Q: How does a small protein grip a site where greasy and aromatic helical side chains lie beside a loop bearing acidic groups and exposed backbone? That is the problem posed by this DUF7793 domain-containing protein.

The target sequence: MAPGETIEVRLAVLQLRADGIVEIRFKPGLTTDVAGVQEVVTARRRICGSGPRRVMVVLAPDVDFELGTTTTDTAPMVADRTVAEATVATTALNEKLARMYYDYIRHPFPTSVHTSEAEAVAWLLQQT

The starting minibinder, 64 residues long: RPRRRVPISALYDGDVPLSAAFFLVRYLFERGLYDPSSEDEVYVTDEEEREVRRELERYIEENR

Predicted complex (target, then binder):
């Protein structure tokens, strides 16, 4: 995928940034379900290409999950495409939920939670 | 009706599924019992704690 290319799926828009970071921006007002997550994972693998890539996940302010999505461990599905993953959470509730997620689900790559995109990008660019 | 600070982790015994932990945090937040920008504690009466535990147990049972 060339820098600036996007893939839109039901739950999110994915973009390969000029700095090589893959941005996954979740849409507001939607419930995250298993089928939607699988679609995001497939698009993530495609946009990373032969990577691995640094990945930034930007949560919608109104994050909502269908019950079964929290029991699906997607980390193994993307591990070979991921240098590190940062989640941007702009509400205190979303920050807490994101930190809980990473505490419960072990990832085979570095992860971090940030309250701003600038902090997430800075952290990601330090990962090798 | 004295209120006391209770760690969120004390509201469930042992490990619960992540979906139940998410439910608990959202339930407490929606009830105005938890401020996620502060500490991981809630400020509750004994009655409120029993109610929260009952609702969490109900959620877990309904979603087995």
């Amino acid at each position: 995928m060339a820098p600036g290319e996007t893939i839109e799926v039901r739950l999110a828009v994915l973009q390969l940034r000029a700095d090589g970071i893959v941005e996954i921006r979740f849409k507001p007002g939607l419930t995250t379900d298993v089928a939607g997550v699988q679609e995001v994972v497939t698009a993530r693998r495609r946009i990373c290409g032969s990577g691995p890539r640094r990945v930034m996940v930007v949560l919608a302010p109104d994050v909502d999950f269908e019950l079964g999505t929290t029991t699906t461990d997607t980390a193994p599905m993307v591990a070979d495409r991921t240098v590190a993953e940062a989640t941007v959470a702009t509400t205190a509730l979303n920050e807490k939920l994101a930190r809980m997620y990473y505490d419960y689900i072990r990832h085979p790559f570095p992860t971090s939670v940030h309250t701003s995109e600038a902090e997430a990008v800075a952290w990601l660019l330090q990962q090798t | 009706r004295p209120r006391r600070r209770v760690p969120i982790s004390a509201l469930y015994d042992g490990d619960v599924p992540l979906s139940a932990a998410f439910f608990l945090v959202r339930y407490l937040f929606e009830r105005g019992l938890y401020d996620p920008s502060s500490e991981d504690e809630v400020y509750v009466t004994d009655e409120e704690e029993r109610e929260v535990r009952r609702e969490l147990e109900r959620y877990i049972e309904e979603n087995r």

A: It has to cover nonpolar surface without stranding polar groups. Initially, the binder's second helix lays Leu18, Phe22, Val25 and Phe29 along a target face that includes Leu93, Leu97, Met100, Tyr101 and Tyr104, while its third helix meets target Leu67. Every structure and every effect on binding here is computed rather than measured.

Q: Each round edits the binder and compares it with the working design, the best so far. Tell me what Val16Phe/Val25Ile/Asp40Asn does to affinity.

A: It lowers predicted affinity, so the starting sequence stays. In a binder loop, Asn40 keeps only a hydrogen bond to target Lys96, where aspartate makes a salt bridge. Ile25 covers the same residues as valine, Phe16 remains peripheral, and binder Phe22 loses target Met100. The missing charge may matter, but the edits are not separated.

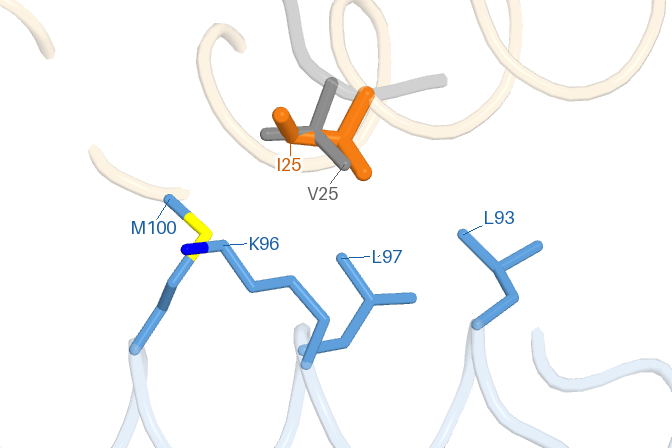
Val25Ile near target Leu97 and Met100, with the old side chain gray, the new one orange and target residues blue. Only one of the repeated predictions is pictured each time, with dashes for its possible hydrogen bonds; some don't hold up in repeat predictions, and the text doesn't count them.

Q: How would binding shift if the binder took on Arg26Gln?

A: It would probably not shift, and the edit is dropped. On the second helix, arginine's hydrogen bond to the backbone of target Val63 gives way to glutamine resting against target Leu97, perhaps an even trade.

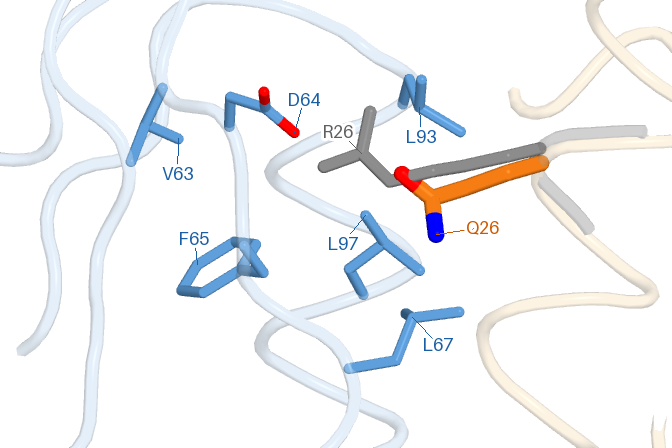
Arg26Gln with target Val63, Asp64 and Leu97.

Q: Is it correct to say that Val6Leu/Phe23Lys/Arg26Lys outperforms the working design?

A: Yes, it is predicted to bind better, and all three edits carry forward. Phe23, on the second helix, has no lasting contact, whereas Lys23 forms a salt bridge with target Asp64, hydrogen-bonds to the backbone of target Phe65 and lies against target Leu67. A charged tip on a hydrocarbon stem plausibly suits this mixed loop. Lys26 keeps arginine's backbone bond, strand residue 6 stays off the interface, and binder Tyr12 gains target Met100 and Tyr104. This round alone cannot divide the credit.

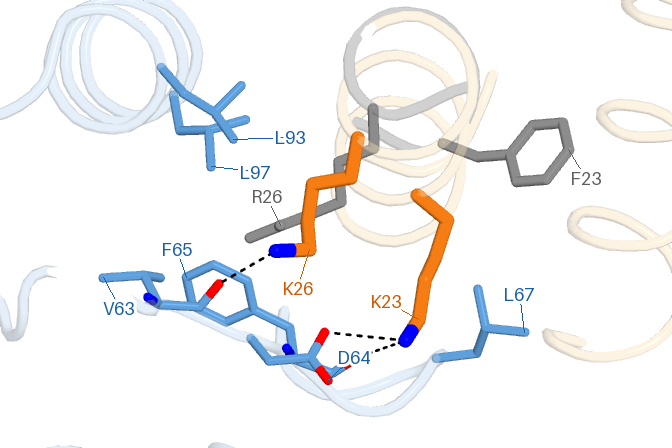
Arg26Lys and Phe23Lys with target Val63, Asp64, Phe65 and Leu67.

Q: Is the binder worse after Leu18His/Ser19Tyr/Val25Tyr?

A: Yes, far worse in the prediction, and the set is discarded. Leu18 touches target Thr70, Tyr101 and Tyr104, but histidine retains only Tyr104. Tyr19 forfeits serine's hydrogen bonds to target Gly68 and Thr70, and Tyr25 exchanges target Leu97 for Lys96. Binder Tyr12 and Tyr34 lose contacts too, suggesting that the new rings together disturb how the second helix sits.

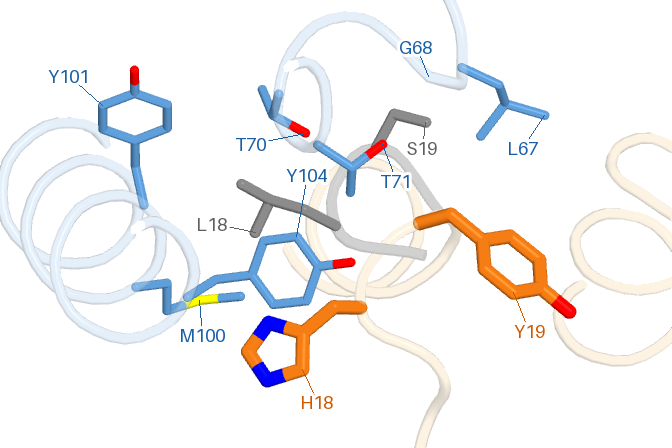
Leu18His and Ser19Tyr with target Gly68, Thr70, Tyr101 and Tyr104.

Q: Is Ser19Asn harmful or helpful?

A: Neither, by the prediction, so serine stays. Asparagine gives up those same hydrogen bonds and merely brushes the target loop around Thr70. The bonds therefore seem dispensable, and their loss alone is unlikely to explain the previous round.

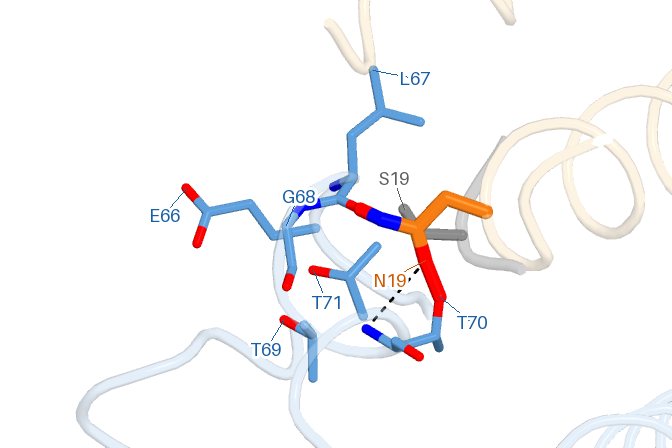
Ser19Asn beside the target loop from Glu66 to Thr71.

Q: Does Phe22Met compromise binding?

A: No, it is a predicted improvement and joins the working design. From the middle of the second helix, methionine keeps target Phe65, Leu97 and Met100 while letting go of Tyr101. Meanwhile binder Leu18 reaches target Ile105, and binder Lys23 settles against target Phe65. A flexible hydrophobic chain may let its neighbors fit more closely than a rigid ring does.

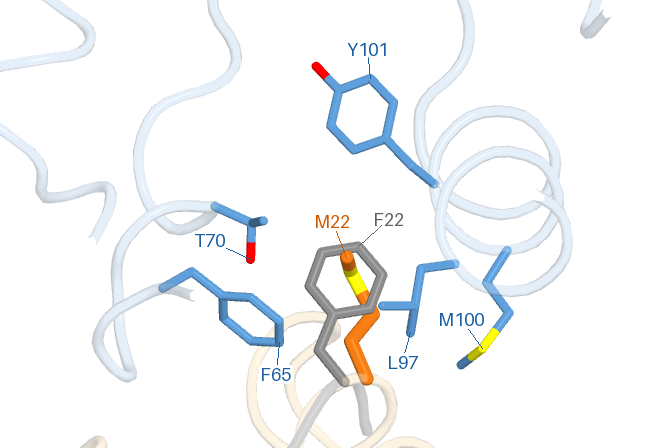
Phe22Met among target Phe65, Leu97, Met100 and Tyr101.

Q: Tell me what Lys23Phe/Lys26Arg/Ser37Ala does to affinity.

A: It lowers the computed affinity, and nothing is kept. Phe23 loses lysine's hold on target Asp64, Phe65 and Leu67. Lys26 by now pairs with target Asp64, and arginine preserves that bridge and adds one to target Glu66. Loop residue 37 loses a marginal contact, while binder Leu18 and Ser19 shed some contacts with the target loop. The extra bridge apparently cannot offset these losses.

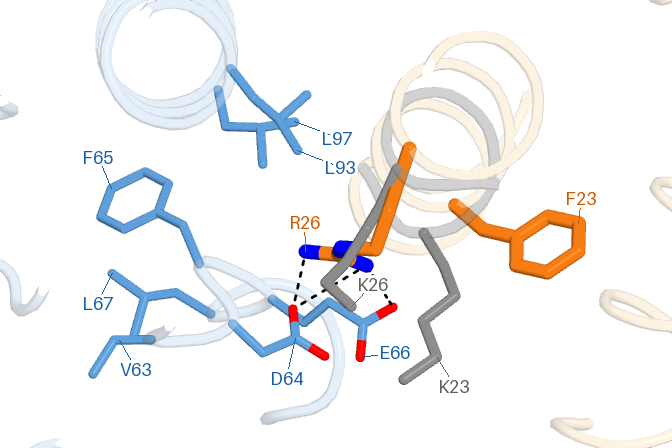
Lys26Arg and Lys23Phe with target Asp64, Phe65, Glu66 and Leu67.

Q: How would binding shift with Phe29Asn?

A: It is expected to stay level, and phenylalanine remains. Either side chain reaches target Leu93 from the second helix, so this contact does not seem to require an aromatic ring.

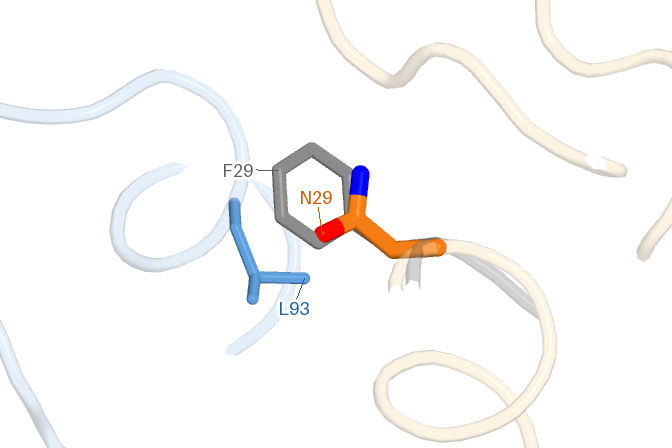
Phe29Asn beside target Leu93.

Q: Does Ser19Gly/Ala21Arg/Arg31Ile outperform the working design?

A: No, predicted binding is on par, and these second-helix edits are left behind. Gly19 keeps the backbone hydrogen bond to target Thr70, which needs no side chain, but loses target Leu67 and Gly68. Arg21 reaches target Tyr104, where alanine only skims target Met100, and position 31 stays clear of the target. Binder Met22, Tyr34 and Asn63 give up contacts, so gains and losses may cancel.

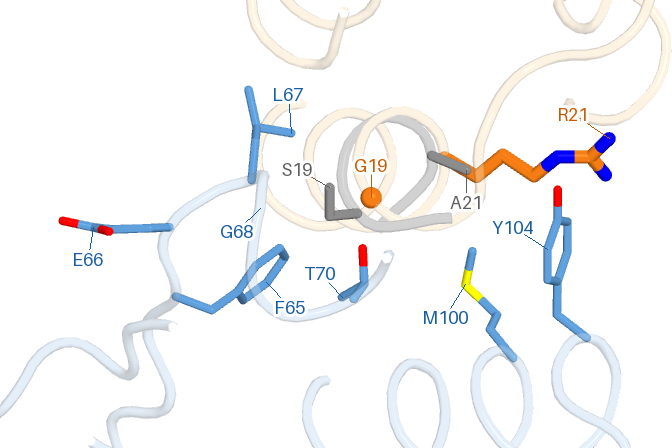
Ser19Gly and Ala21Arg with target Gly68, Thr70, Met100 and Tyr104.

Q: Is the binder worse after Asn63Tyr?

A: No, it is modelled to bind about the same, and asparagine stays. At the end of the third helix, a hydrogen bond to the backbone of target Gly68 is replaced by a ring lying over target Leu67 and Gly68. Binder Ser19 also nestles against target Thr70. The added packing may simply repay the lost bond.

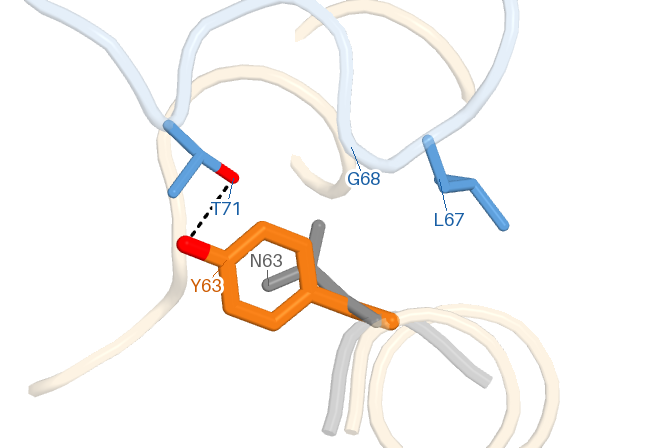
Asn63Tyr with target Leu67, Gly68 and Thr71.

Q: Is Tyr12Val/Ala20Trp/Met22Gly harmful or helpful?

A: Very harmful to predicted binding, and it is discarded. The binder cannot be placed reliably, so its new contacts are unknown. In the working design, first-helix Tyr12 touches target Met100, Ala20 grazes target Leu67, and Met22 sits among target Phe65, Leu97 and Met100. Glycine removes that central side chain and tends to destabilize helices, although the other edits could also contribute.

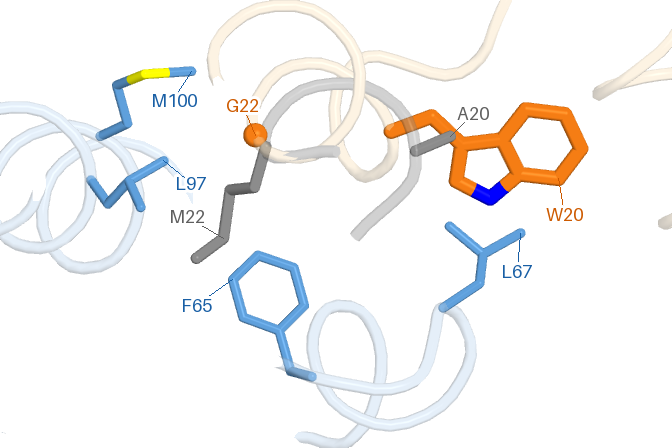
Met22Gly and Ala20Trp with target Phe65, Leu67, Leu97 and Met100.

Q: Does Ala21Leu compromise binding?

A: Yes, the prediction says it does, so alanine stays. Where alanine hardly reaches target Met100, leucine leans on target Tyr104, and binder Pro36 gains target Lys96. These contacts do not explain the decline; more contact is not automatically better.

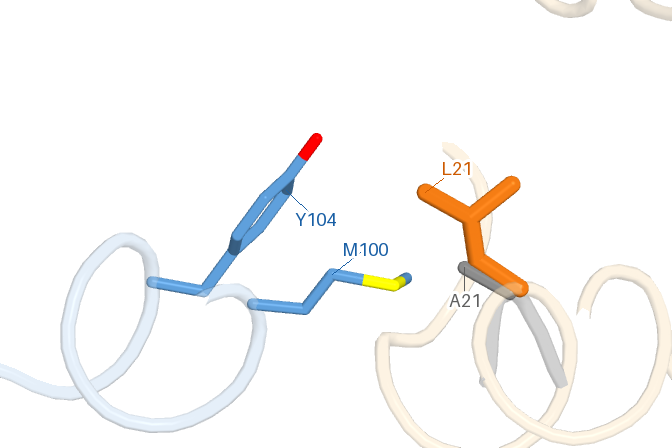
Ala21Leu with target Met100 and Tyr104.

Q: Tell me what Tyr12Pro/Tyr59Leu/Glu62Ala does to affinity.

A: Predicted affinity falls, and the working design stands. Pro12 loses tyrosine's contact with target Met100 and, lacking a backbone amide hydrogen, may distort the first helix. On the third helix, Leu59 still meets target Leu67, but Ala62 scarcely reaches it as glutamate does. Either region could be responsible.

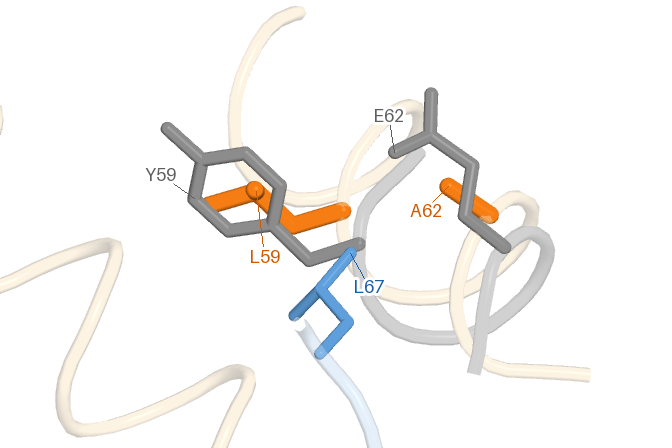
Tyr59Leu and Glu62Ala beside target Leu67.

Q: How would binding shift with Leu18Thr/Tyr34Phe/Ser37Ala?

A: It is predicted to weaken, so none is adopted. The smaller, more polar Thr18 keeps target Thr70, Tyr104 and Ile105 but loses Tyr101, which binder Met22 picks up. Binder Ser19 slips off target Leu67. In the binder loop, Phe34 still lies against target Lys96 and Ala37 still skims target Ala92. Poorer nonpolar coverage at position 18 is a reasonable suspect, though it is not isolated.

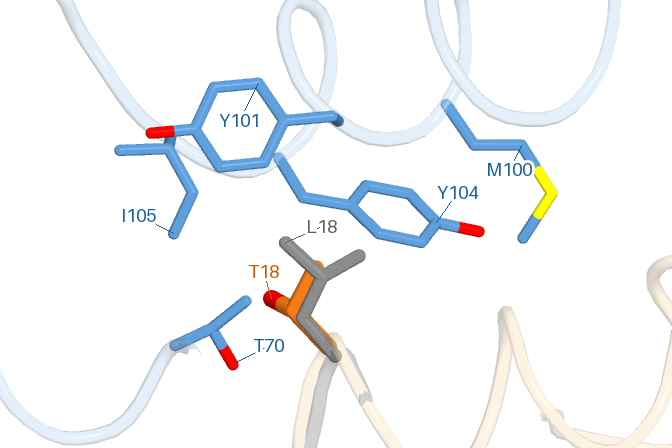
Leu18Thr with target Thr70, Tyr101, Tyr104 and Ile105.

Q: Is it correct to say that Lys23Tyr outperforms the working design?

A: No, it underperforms in predicted binding, and lysine stays. Tyrosine finds no stable contact, surrendering the salt bridge to target Asp64, the backbone bond to target Phe65 and the packing around them. Binder Met22, Tyr34 and Glu62 also lose contacts. As a lone edit, this shows that Lys23 matters, probably through both charge and flexible reach.

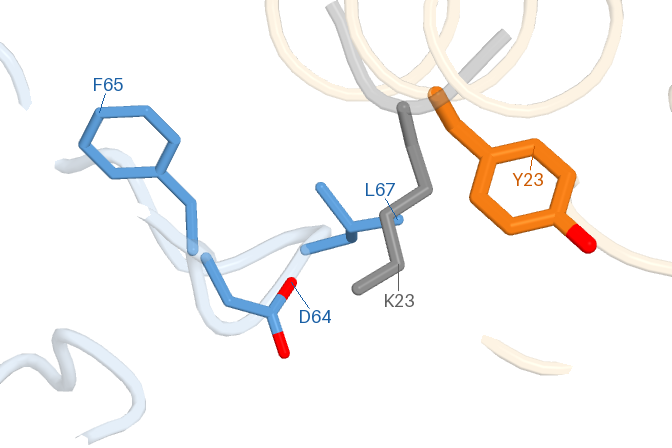
Lys23Tyr with target Asp64, Phe65 and Leu67.

Q: Is the binder worse after Ala21Gln/Phe29Val/Glu62Ala?

A: No, computed binding is about the same, and the working design is retained. Gln21 only brushes target Met100 and Tyr104, while Val29 maintains the contact with target Leu93. Ala62 largely releases target Leu67, and binder Met22 loses target Met100. Position 29 again looks tolerant, and Glu62 seems inessential in this combination.

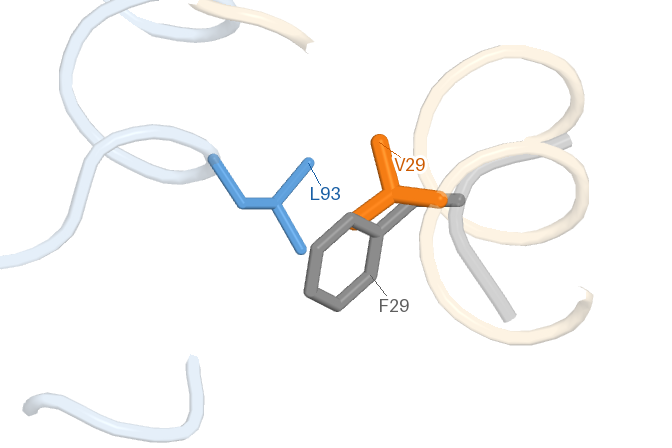
Phe29Val beside target Leu93.

Q: Is Ser19Ala/Lys23Tyr/Glu49Leu harmful or helpful?

A: Harmful, according to the prediction, and it is not kept. Ala19 holds on to target Leu67 and Thr70 but loses the bond to target Gly68, and third-helix position 49 remains outside the interface. Tyr23 again abandons lysine's contacts, while binder Glu62 and Asn63 lose theirs with the target loop. Since Lys23Tyr is unfavorable alone, it may be explanation enough.

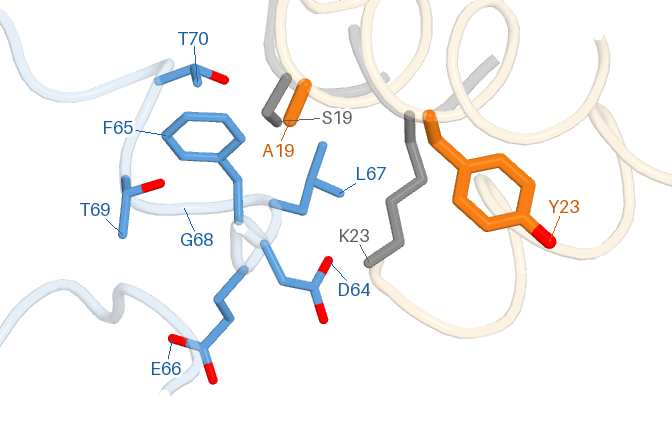
Ser19Ala and Lys23Tyr with target Asp64, Phe65, Leu67 and Thr70.

Q: Does Ser37Trp compromise binding?

A: Yes, modelled binding weakens, so serine stays. Serine just grazes target Ala92, and tryptophan finds no steady partner. Neighboring binder Pro36 loses target Leu93, which binder Lys26 now touches. The bulky ring may unsettle the binder loop, though the contacts only hint at that.

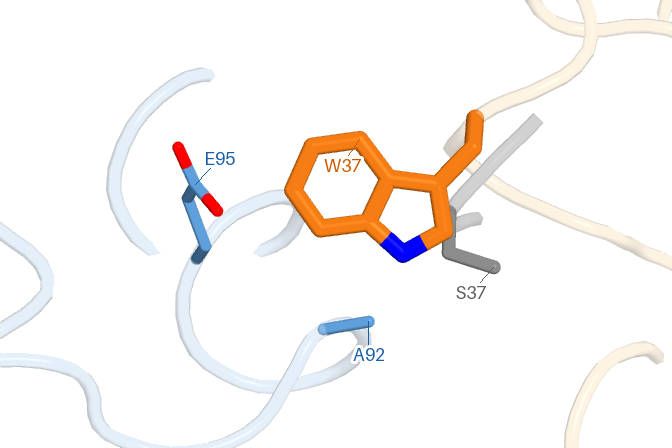
Ser37Trp with target Ala92 and Glu95.

Q: Which design comes out best overall?

A: The one carrying Val6Leu/Phe22Met/Phe23Lys/Arg26Lys. It is predicted to bind far better than the start, with a confidently modelled interface.

Its sequence: RPRRRLPISALYDGDVPLSAAMKLVKYLFERGLYDPSSEDEVYVTDEEEREVRRELERYIEENR

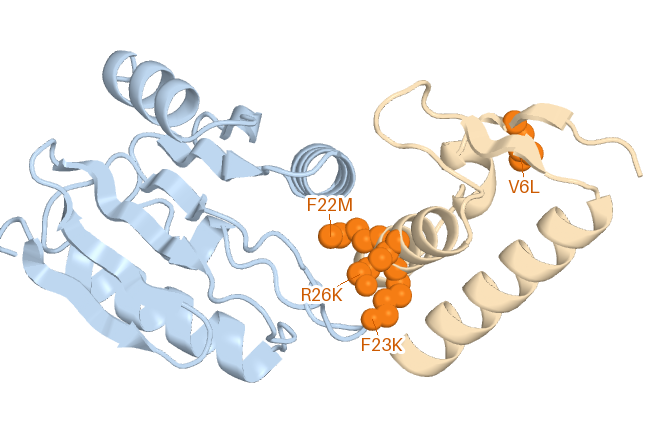
The whole final complex, with the target pale blue, the binder pale orange and side chains that differ from the start as orange spheres.

Q: What does this target want from a binder?

A: The predictions favor a helix that serves both the nonpolar face and the acidic loop. The clearest preferences are flexible, hydrophobic Met22 against target Phe65, Leu97 and Met100, and long, positive Lys23 reaching target Asp64 and the backbone beside it. Binder Lys26 shares that acid, Leu18 and Val25 extend the nonpolar cover, Tyr12 meets target Met100, and Asp40 pairs with target Lys96, although support for these comes from combined edits.

Binder positions 19, 29 and 63 accept some variety without predicted gain. The predictions argue against aromatic rings at 23, leucine at 21 and tryptophan at 37. Above all, they disfavor crowding rings into 18, 19 and 25 together, and stripping the side chain from 22 while also altering 12 and 20.